Edits to an antibody Fv against a Bacillus MarR family transcriptional regulator

Target, a MarR family transcriptional regulator from Bacillus: MNSYFERVSSNLNHDDLAVLTYLNQNDASIKLKAMSKQEVIEESSKAGMTLSEAAIRKALYRLEALMFIEIVPGSRNHKLMITDFGTSALLSQLERIDS

Starting Fv, with heavy chain (HC) and light chain (LC) each numbered sequentially: VH: EVQLVESGGGLIQPGGSLRLSCAASGLTNDFYEFSWVRQAPGKGLEWVSVIWTQGFRRYADSVKGRFTISRDNSKNTLYLQMNSLRAEDTAVYYCARLLGDESSWGQGTLVTVSS VL: DIQMTQSPSSLSASVGDRVTITCQASQDIDTKANWYQQKPGKAPKLLIYDSSKLQTGVPSRFSGSGSGTDFTFTISSLQPEDIATYYCQQSYKLPSTFGQGTRLEIK

Folding the sequences together gives this model.
């Protein structure tokens, strides 16, 4: 990945990272496992971090524009998938600690 | 309701190491974020570190390479391993949740780094 | 890192006064500003989140407003129990950072 990709990835805010995290945790990289906006909000609530409707809309807009997520074509609930770019962006922001 | 209790503070010499613990109760799943926040005597609040799901960890620049955050989900316990301690690390250390609608803080544990 | 610049650093007011504290973020943080109250010897307590939303159990004399970079915290009628230090905090981007605090005293 080039320095532009690293700059974009490091500029993701907490809501952006949260959306990518919940999609990644649920293996939402394939159509069968794609998640609705409401399912992402529910995952965030289970994690004690509420995403309002307004906050998630803004995050989804940013992430789709960056090609870090995709909306499944024709889905009634506008199901969401994390892309290979999105997974790479998320993983670039993780810090692994071996103890 | 989430409750947090810190322990492990004490007096240590510069260059020493100390491990803080934060026992969490009232959790409904394993996805809660937790932060360490410190407050030097008479000073303001300073974020130190955060741990979240799937190995997500971040550190303040002032502690990178010296402090390590970890968690043990089987014990619902968060840890802060502090190495190469300096006088400026002297503070009350709080375990806290900073990113949700409901904020929870422990009572704090005092770390004093002095010769 | 996003810097939160809080003012004033200290403030003295009378019971019943309207008190205003401001916080400026070094970049746009949308509405992701929170306000905490800390009394001596105690952990901070969240009063306001997401710029203007009142935490459960917090008296309605406390309020907040703002978006983007400029945020305001208001106590509409100061009470004796409001003696504390107040902090703003951003939850927009990691690391989550705090203002330097405002120490509030009653005359």
């Amino acid at each position: 990945m080039n320095s532009y990709f690293e700059r974009v990835s490091s500029n993701l805010n907490h809501d952006d990272l949260a959306v990518l995290t919940y999609l990644n945790q649920n293996d939402a990289s394939i159509k069968l496992k794609a998640m609705s906006k409401q399912e992402v909000i529910e995952e965030s609530s289970k994690a004690g971090m509420t995403l309002s409707e307004a906050a998630i809309r803004k995050a989804l807009y940013r992430l789709e524009a960056l090609m870090f997520i995709e909306i499944v074509p024709g889905s009634r609930n506008h199901k969401l998938m994390i892309t290979d770019f999105g997974t790479s962006a998320l993983l670039s922001q993780l810090e692994r600690i071996d103890s | 309701e989430v409750q947090l209790v810190e322990s492990g503070g004490g007096l240590i010499q510069p260059g020493g190491s100390l491990r803080l613990s934060c026992a969490a109760s009232g959790l409904t799943n394993d996805f809660y974020e937790f932060s360490w926040v410190r407050q030097a005597p008479g000073k303001g609040l300073e974020w130190v570190s955060v741990i979240w799901t799937q190995g997500f960890r971040r550190y303040a620049d002032s502690v990178k390479g010296r402090f390590t955050i970890s968690r043990d989900n089987s014990k619902n316990t968060l840890y802060l391993q502090m190495n190469s301690l300096r006088a400026e690390d002297t503070a009350v250390y709080y375990c806290a949740r900073l990113l949700g609608d409901e904020s929870s803080w422990g009572q704090g544990t005092l770390v004093t780094v002095s010769s | 890192d996003i810097q939160m610049t809080q003012s004033p650093s200290s403030l003295s007011a009378s019971v019943g006064d309207r008190v205003t504290i401001t916080c400026q973020a070094s970049q746009d943080i949308d509405t992701k500003a929170n306000w905490y109250q800390q009394k001596p010897g105690k952990a901070p307590k969240l009063l306001i989140y997401d710029s203007s939303k009142l935490q459960t159990g917090v008296p309605s004399r406390f309020s907040g407003s703002g978006s983007g970079t400029d945020f305001t915290f208001t106590i509409s009628s100061l009470q004796p129990e409001d003696i504390a230090t107040y902090y703003c905090q951003q939850s927009y981007k990691l690391p989550s950072t705090f203002g330097q605090g405002t120490r509030l005293e009653i005359k």

All structures and binding effects described here are computed predictions; none has been measured.

1. LC Asp30→Tyr is predicted to weaken binding sharply relative to the starting design, which remains the current lead. The aspartate, in CDR-L1, forms a salt bridge with target Lys58. Tyrosine removes the negative charge and adds a bulky ring, and either change could be responsible. The variant cannot be placed reliably on the target, so its contacts are unknown.

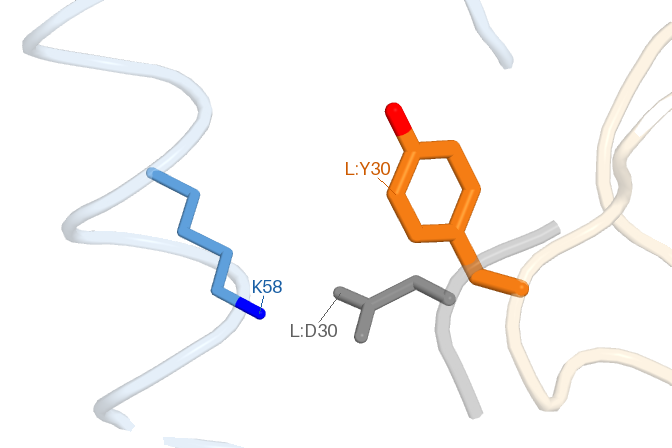
LC Asp30→Tyr near target Lys58, with the old side chain in gray, the new one in orange and target residues in blue. Throughout, dashed lines are the polar contacts of just the one model drawn; the text follows the consensus of the predictions, so the two can differ.

2. Together, HC Arg57→Tyr and LC Lys93→Tyr leave predicted binding about the same, and neither is kept. In CDR-H2, the arginine rests against target Ile97, while the tyrosine covers Glu95, Arg96 and Ile97 and makes a backbone hydrogen bond with Glu95. In CDR-L3, the tyrosine lies along target Asn11, Leu12 and Asn13 but lacks the lysine's hydrogen bond to Asn11. Polar contacts disappear elsewhere, including the salt bridge from LC Lys32 to target Asp15, and may offset the wider packing.

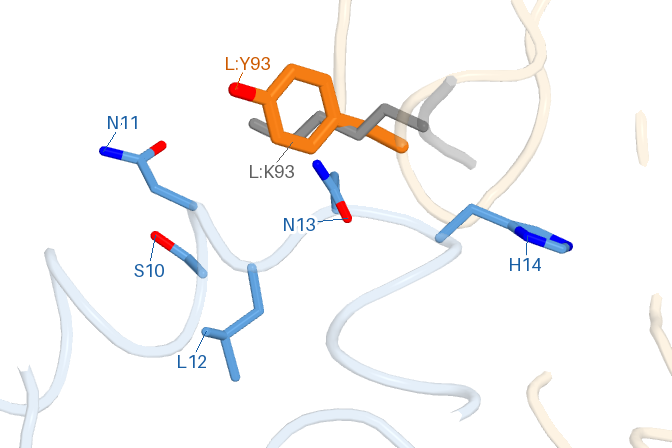
LC Lys93→Tyr beside target residues Ser10 to His14.

3. HC Asn29→Phe with LC Leu94→Phe has little effect on predicted binding, so the current lead stands. In CDR-H1, phenylalanine gives up the asparagine's packing and hydrogen bond with target Lys46. In CDR-L3, where the leucine has no persistent contact, the new residue reaches target His14 and Leu17. A loss on one chain may balance a gain on the other.

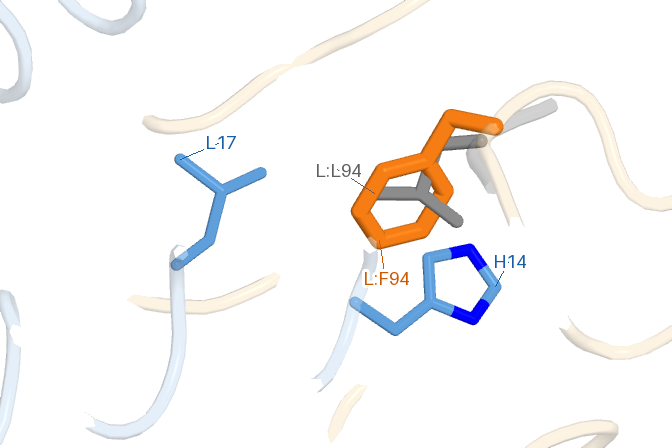
LC Leu94→Phe with target His14 and Leu17.

4. The pair HC Gly55→Ala and LC Ser91→Gly is predicted to diminish binding and is dropped. HC Gly55, in CDR-H2, only grazes target Glu95, whereas the alanine packs against target Leu94. LC position 91 brushes target His14 both before and after. These contacts do not explain the decline, though adding or removing a glycine can alter the shapes a loop prefers.

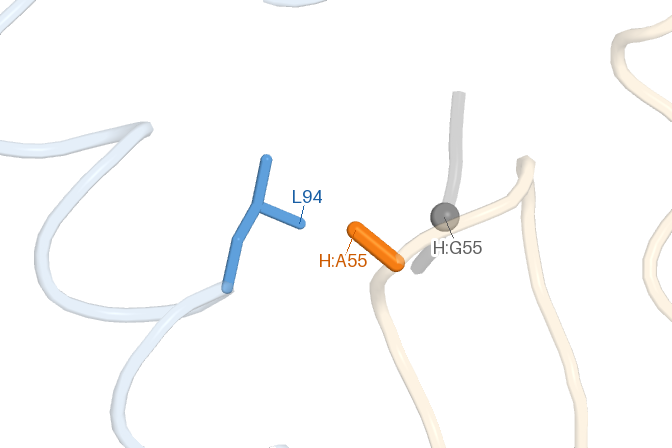
HC Gly55→Ala next to target Leu94.

5. HC Leu99→Thr combined with LC Asp30→His is predicted to weaken binding greatly, and both are discarded. The CDR-H3 leucine packs against target His14, and threonine is shorter and more polar. Histidine, like tyrosine in round 1, offers target Lys58 no negative charge. No dependable model of the complex emerges, and the loss cannot be assigned to either edit.

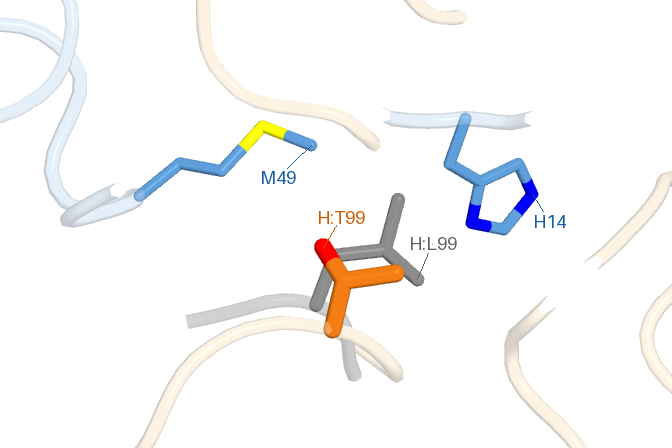
HC Leu99→Thr with target His14 and Met49.

6. LC Asp30→Ala is predicted to diminish binding, so the aspartate stays. Alanine loses the salt bridge to target Lys58 and makes no lasting contact in its place. Since even a small side chain carries a penalty, the charge pair itself probably matters. The larger losses with tyrosine and histidine may reflect an added cost of bulk, although the histidine comes with a second edit.

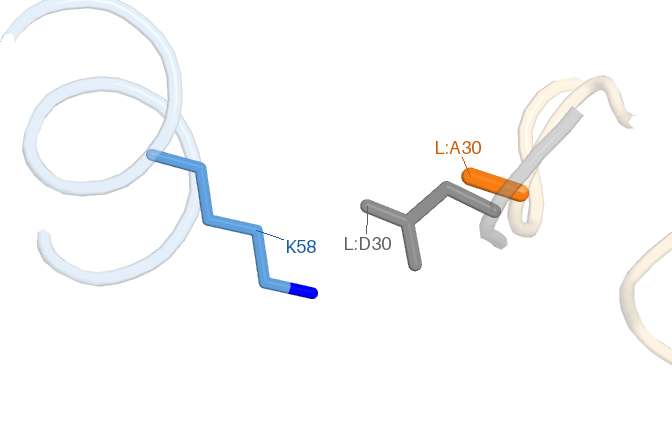
LC Asp30→Ala opposite target Lys58.

7. HC Glu33→Leu and HC Gln54→Gly are together predicted to strengthen binding, and this variant becomes the current lead. HC position 33, in CDR-H1, packs against target Met49 in both designs, and a hydrophobic leucine plausibly suits that neighbor better than a carboxylate. In CDR-H2, the glutamine has no steady partner, while the glycine lies just within reach of target Thr21 and Gln25.

The Fv also shifts on the target. HC Trp52 gains a hydrogen bond to target Thr21 and packing with Leu94, and HC Ile51 meets target Ile97. The hydrogen bond from HC Asp101 to target Thr50 is lost, as is the salt bridge from LC Lys32 to target Asp15. Neither edit can be credited alone.

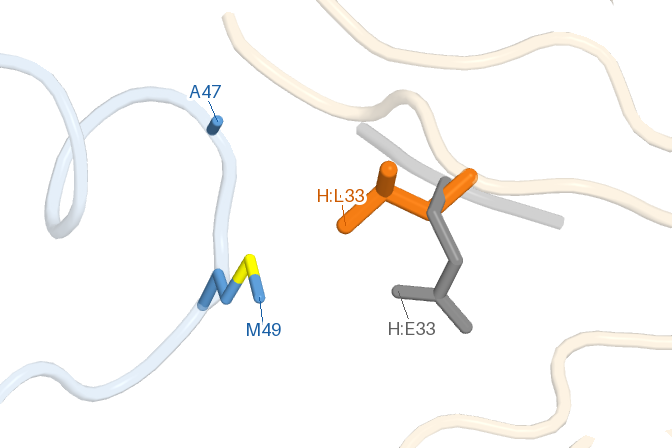
HC Glu33→Leu beside target Ala47 and Met49.

8. HC Trp52→Leu is predicted to diminish binding severely and is not adopted. In the current lead, this CDR-H2 tryptophan packs against target His14, Leu17, Ala18 and Leu94 and hydrogen-bonds to Thr21. Leucine keeps only a glancing contact with Leu94, and nearby HC Phe56 loses target Leu91 and Glu95. Hydrophobicity alone seems insufficient at a site that accommodates a broad ring with a hydrogen-bond donor.

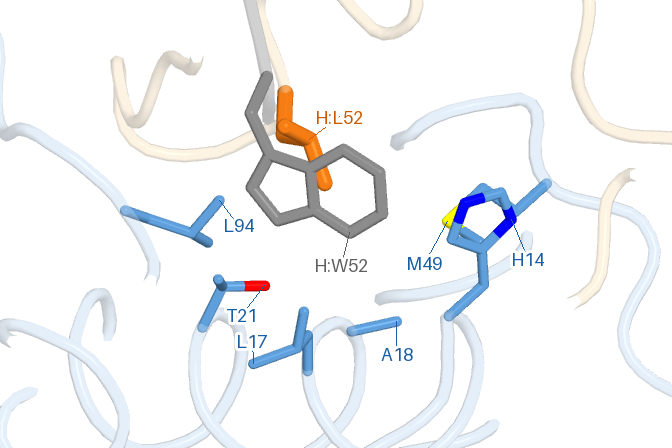
HC Trp52→Leu among target His14, Leu17, Ala18, Thr21, Met49 and Leu94.

9. With HC Gly54→Thr and HC Phe56→Met, binding is predicted to weaken markedly, and the current lead is unchanged. The threonine packs against target Thr21, Gln25 and Leu94, making more contact than the glycine. However, the phenylalanine spans target Thr21, Leu90, Leu91, Leu94, Glu95 and Arg96, while methionine reaches only Gln93 and Leu94. HC Gly55 also loses its backbone hydrogen bond with target Ile97. Crowding by the threonine, loss of the ring, or both may unseat CDR-H2.

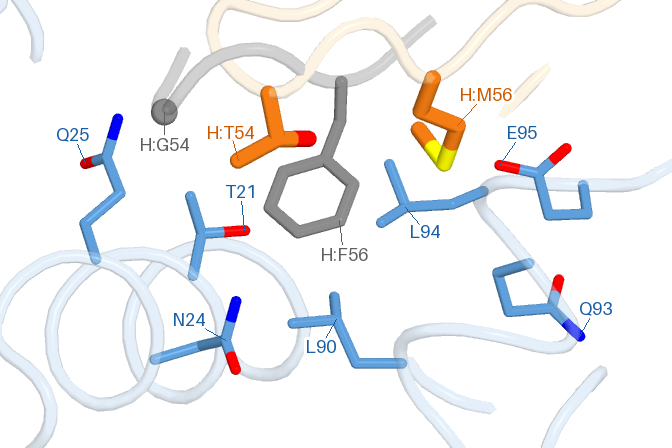
HC Gly54→Thr and HC Phe56→Met with target Thr21, Asn24, Gln25, Leu90, Gln93, Leu94 and Glu95.

10. HC Gly54→Asn alone is predicted to weaken binding substantially, so glycine is retained. The asparagine packs against target Gln25, but HC Trp52 loses its contact with target His14 and its hydrogen bond to Thr21, and HC Ile51 leaves target Ile97. A side chain here probably keeps the loop from settling closely, a reading that also fits the threonine of round 9 and the removal of glutamine in round 7.

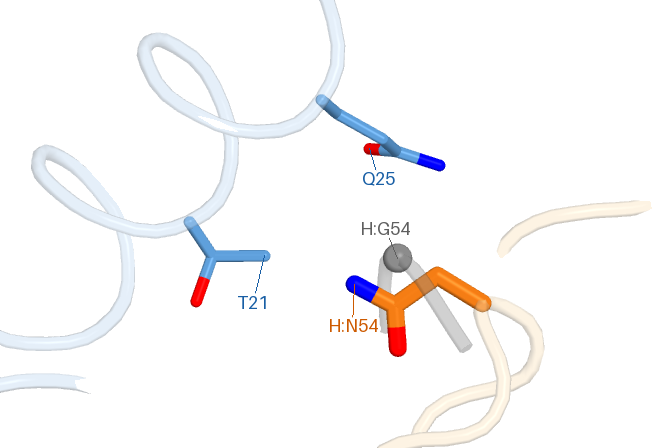
HC Gly54→Asn near target Thr21 and Gln25.

11. HC Glu102→Asp is predicted to boost binding and is carried forward in the current lead. The edit shortens a CDR-H3 side chain while preserving its charge, and both versions only skim target Gly48. Elsewhere, HC Thr53 gains packing with target Ala47, while HC Phe56 and Tyr59 lose contact with target Glu95. These small rearrangements offer no clear explanation for the gain.

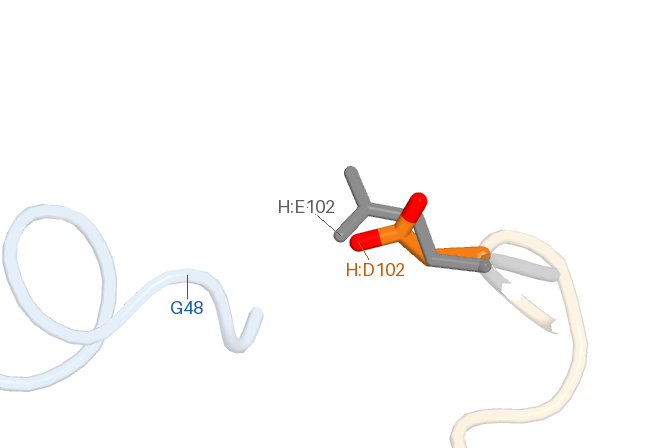
HC Glu102→Asp near target Gly48.

12. LC Tyr92→Trp makes no appreciable difference to predicted binding, and the tyrosine stays. Both CDR-L3 residues pack against target Asn13 and form a backbone hydrogen bond with target His14. Tryptophan lacks the tyrosine's hydrogen bond to Asn13, while HC Tyr59 regains target Glu95. The shared packing and backbone bond appear to matter more than which ring is present.

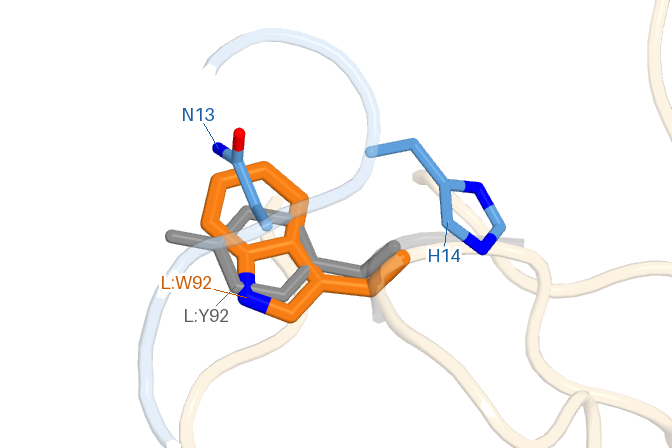
LC Tyr92→Trp against target Asn13 and His14.

13. HC Asp101→Ser is predicted to diminish binding greatly and is set aside. Neither residue at this CDR-H3 position holds a stable contact with the target. Even so, HC Thr53 loses target Ala47, HC Arg57 loses a salt bridge with target Glu95, and LC Ser91 loses a backbone hydrogen bond to target His14. The aspartate may act indirectly, through loop shape or overall charge, but the contacts do not establish a cause.

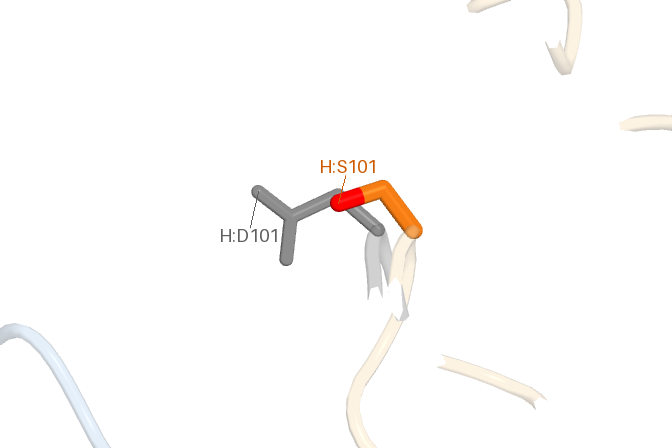
HC Asp101→Ser, with no target residue close enough to be drawn.

14. HC Leu33→Tyr is predicted to strengthen binding, and the variant takes over as the current lead. The tyrosine preserves the leucine's packing with target Met49, extends it to Ala47 and hydrogen-bonds to target Tyr22. A ring tipped with a hydroxyl seems well matched to this nonpolar patch with a polar edge. HC Asp30 also gains a backbone hydrogen bond with target Lys46, and HC Leu99 meets Met49. Some contacts lapse, including the salt bridge from HC Arg57 to target Glu95.

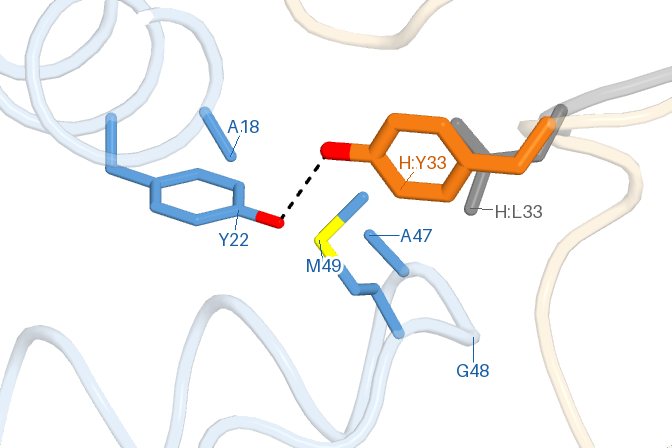
HC Leu33→Tyr with target Ala18, Tyr22, Ala47, Gly48 and Met49.

15. HC Tyr33→Glu, which restores the starting residue, is predicted to weaken binding sharply and is not kept. The hydrogen bond to target Tyr22 and the packing with Ala47 vanish, leaving only faint contact with target His14 and Met49. In CDR-H2, HC Gly55 loses its backbone bond with target Ile97. A carboxylate appears poorly suited to this patch, consistent with rounds 7 and 14.

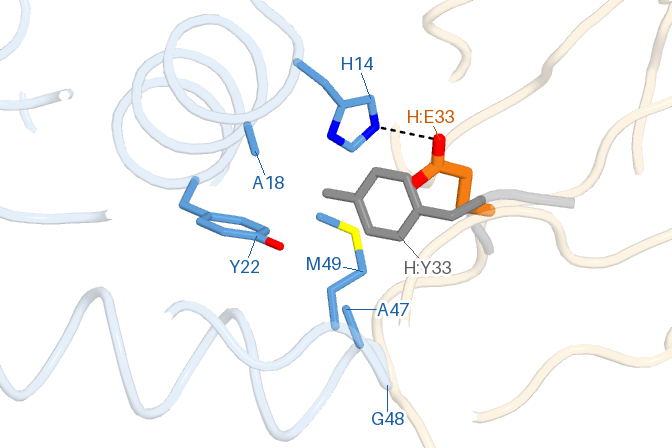
HC Tyr33→Glu with target His14, Ala18, Tyr22, Ala47, Gly48 and Met49.

16. HC Tyr33→Glu together with HC Trp52→Phe is predicted to diminish binding severely, leaving the current lead in place. The glutamate keeps none of the tyrosine's contacts. The phenylalanine retains only target Leu94, giving up the tryptophan's contacts with His14, Leu17, Ala18 and Thr21. HC Tyr32 picks up target Ala18, Tyr22 and Ala47, apparently without compensating. Because glutamate alone causes a large decline, this round says little about phenylalanine.

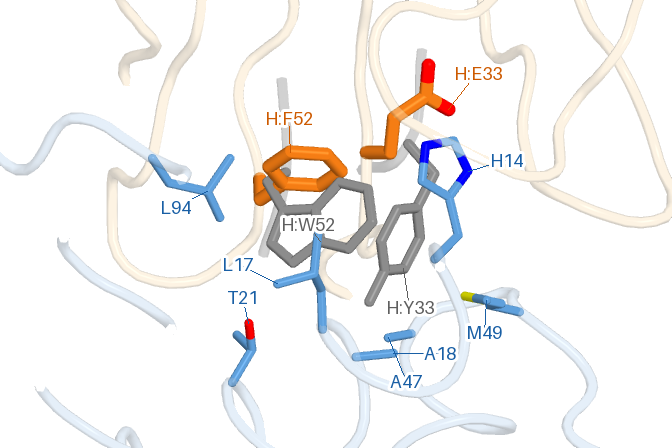
HC Tyr33→Glu and HC Trp52→Phe with target His14, Leu17, Ala18, Thr21, Ala47, Met49 and Leu94.

17. Pairing HC Trp52→Phe with LC Tyr92→Trp is predicted to weaken binding greatly, and neither edit is retained. The phenylalanine packs against the same target residues as HC Trp52 but cannot hydrogen-bond to Thr21. The LC tryptophan preserves the tyrosine's packing with target Asn13 and backbone bond with His14. Its neutral result in round 12, on an earlier lead, points toward the HC edit as the likelier cause.

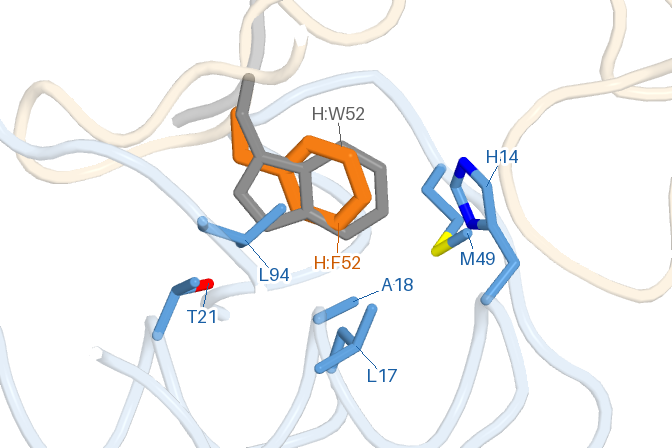
HC Trp52→Phe amid target His14, Leu17, Ala18, Thr21, Met49 and Leu94.

18. HC Trp52→Phe by itself is predicted to diminish binding sharply, so tryptophan remains. The smaller ring again touches target His14, Leu17, Ala18, Thr21 and Leu94 without the hydrogen bond to Thr21. HC Thr53 gains a hydrogen bond to target Gln25 but loses Ala47, and HC Phe56 loses target Leu91. Leucine and phenylalanine both lack the size and the ring NH of tryptophan, so either feature, or both, may be needed.

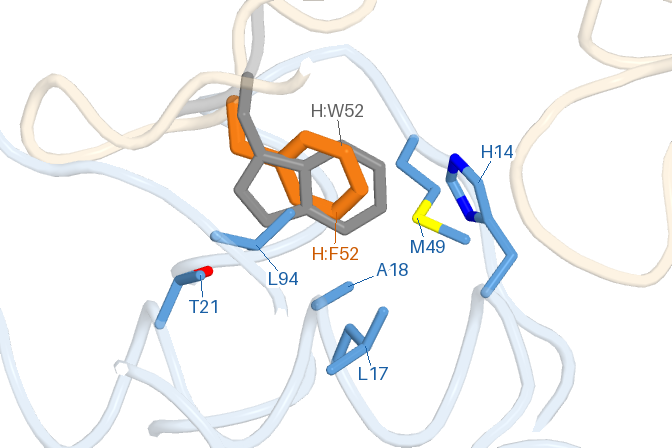
HC Trp52→Phe shown with target His14, Leu17, Ala18, Thr21, Met49 and Leu94.

The best design overall is the lead from round 14, which differs from the start by HC Glu33→Tyr, Gln54→Gly and Glu102→Asp. Its interface is modelled with confidence, and it is predicted to bind far more strongly than the starting Fv.

Final sequence: VH: EVQLVESGGGLIQPGGSLRLSCAASGLTNDFYYFSWVRQAPGKGLEWVSVIWTGGFRRYADSVKGRFTISRDNSKNTLYLQMNSLRAEDTAVYYCARLLGDDSSWGQGTLVTVSS VL: DIQMTQSPSSLSASVGDRVTITCQASQDIDTKANWYQQKPGKAPKLLIYDSSKLQTGVPSRFSGSGSGTDFTFTISSLQPEDIATYYCQQSYKLPSTFGQGTRLEIK

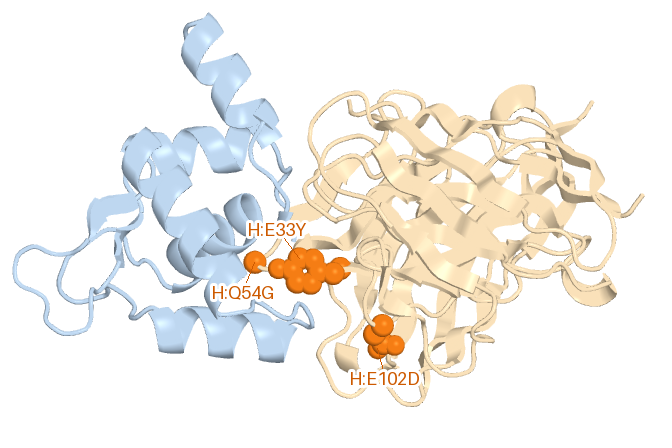
The whole final complex, with the target in pale blue, the binder in pale orange and side chains that differ from the start as orange spheres.

Against this target, the predictions favor an interface centered on two HC aromatics. Trp52 covers target His14, Leu17, Ala18 and Leu94 and hydrogen-bonds to Thr21. Tyr33 covers target Ala47 and Met49 and hydrogen-bonds to Tyr22. They also favor glycine at HC 54, probably to let CDR-H2 sit close. HC Gly55 and Phe56 engage the target's C-terminal stretch and are reasonable to preserve, although neither is tested alone. Aspartate is preferred at LC 30, opposite target Lys58, and at HC 101 and 102 for reasons the contacts leave unclear. LC 92 accepts either tyrosine or tryptophan.

The predictions argue against leucine or phenylalanine at HC 52, glutamate at HC 33, an added side chain at HC 54, and loss of the negative charge at LC 30 or HC 101. They favor side chains that combine packing with a matched polar partner, while extra contact alone does not reliably improve predicted binding.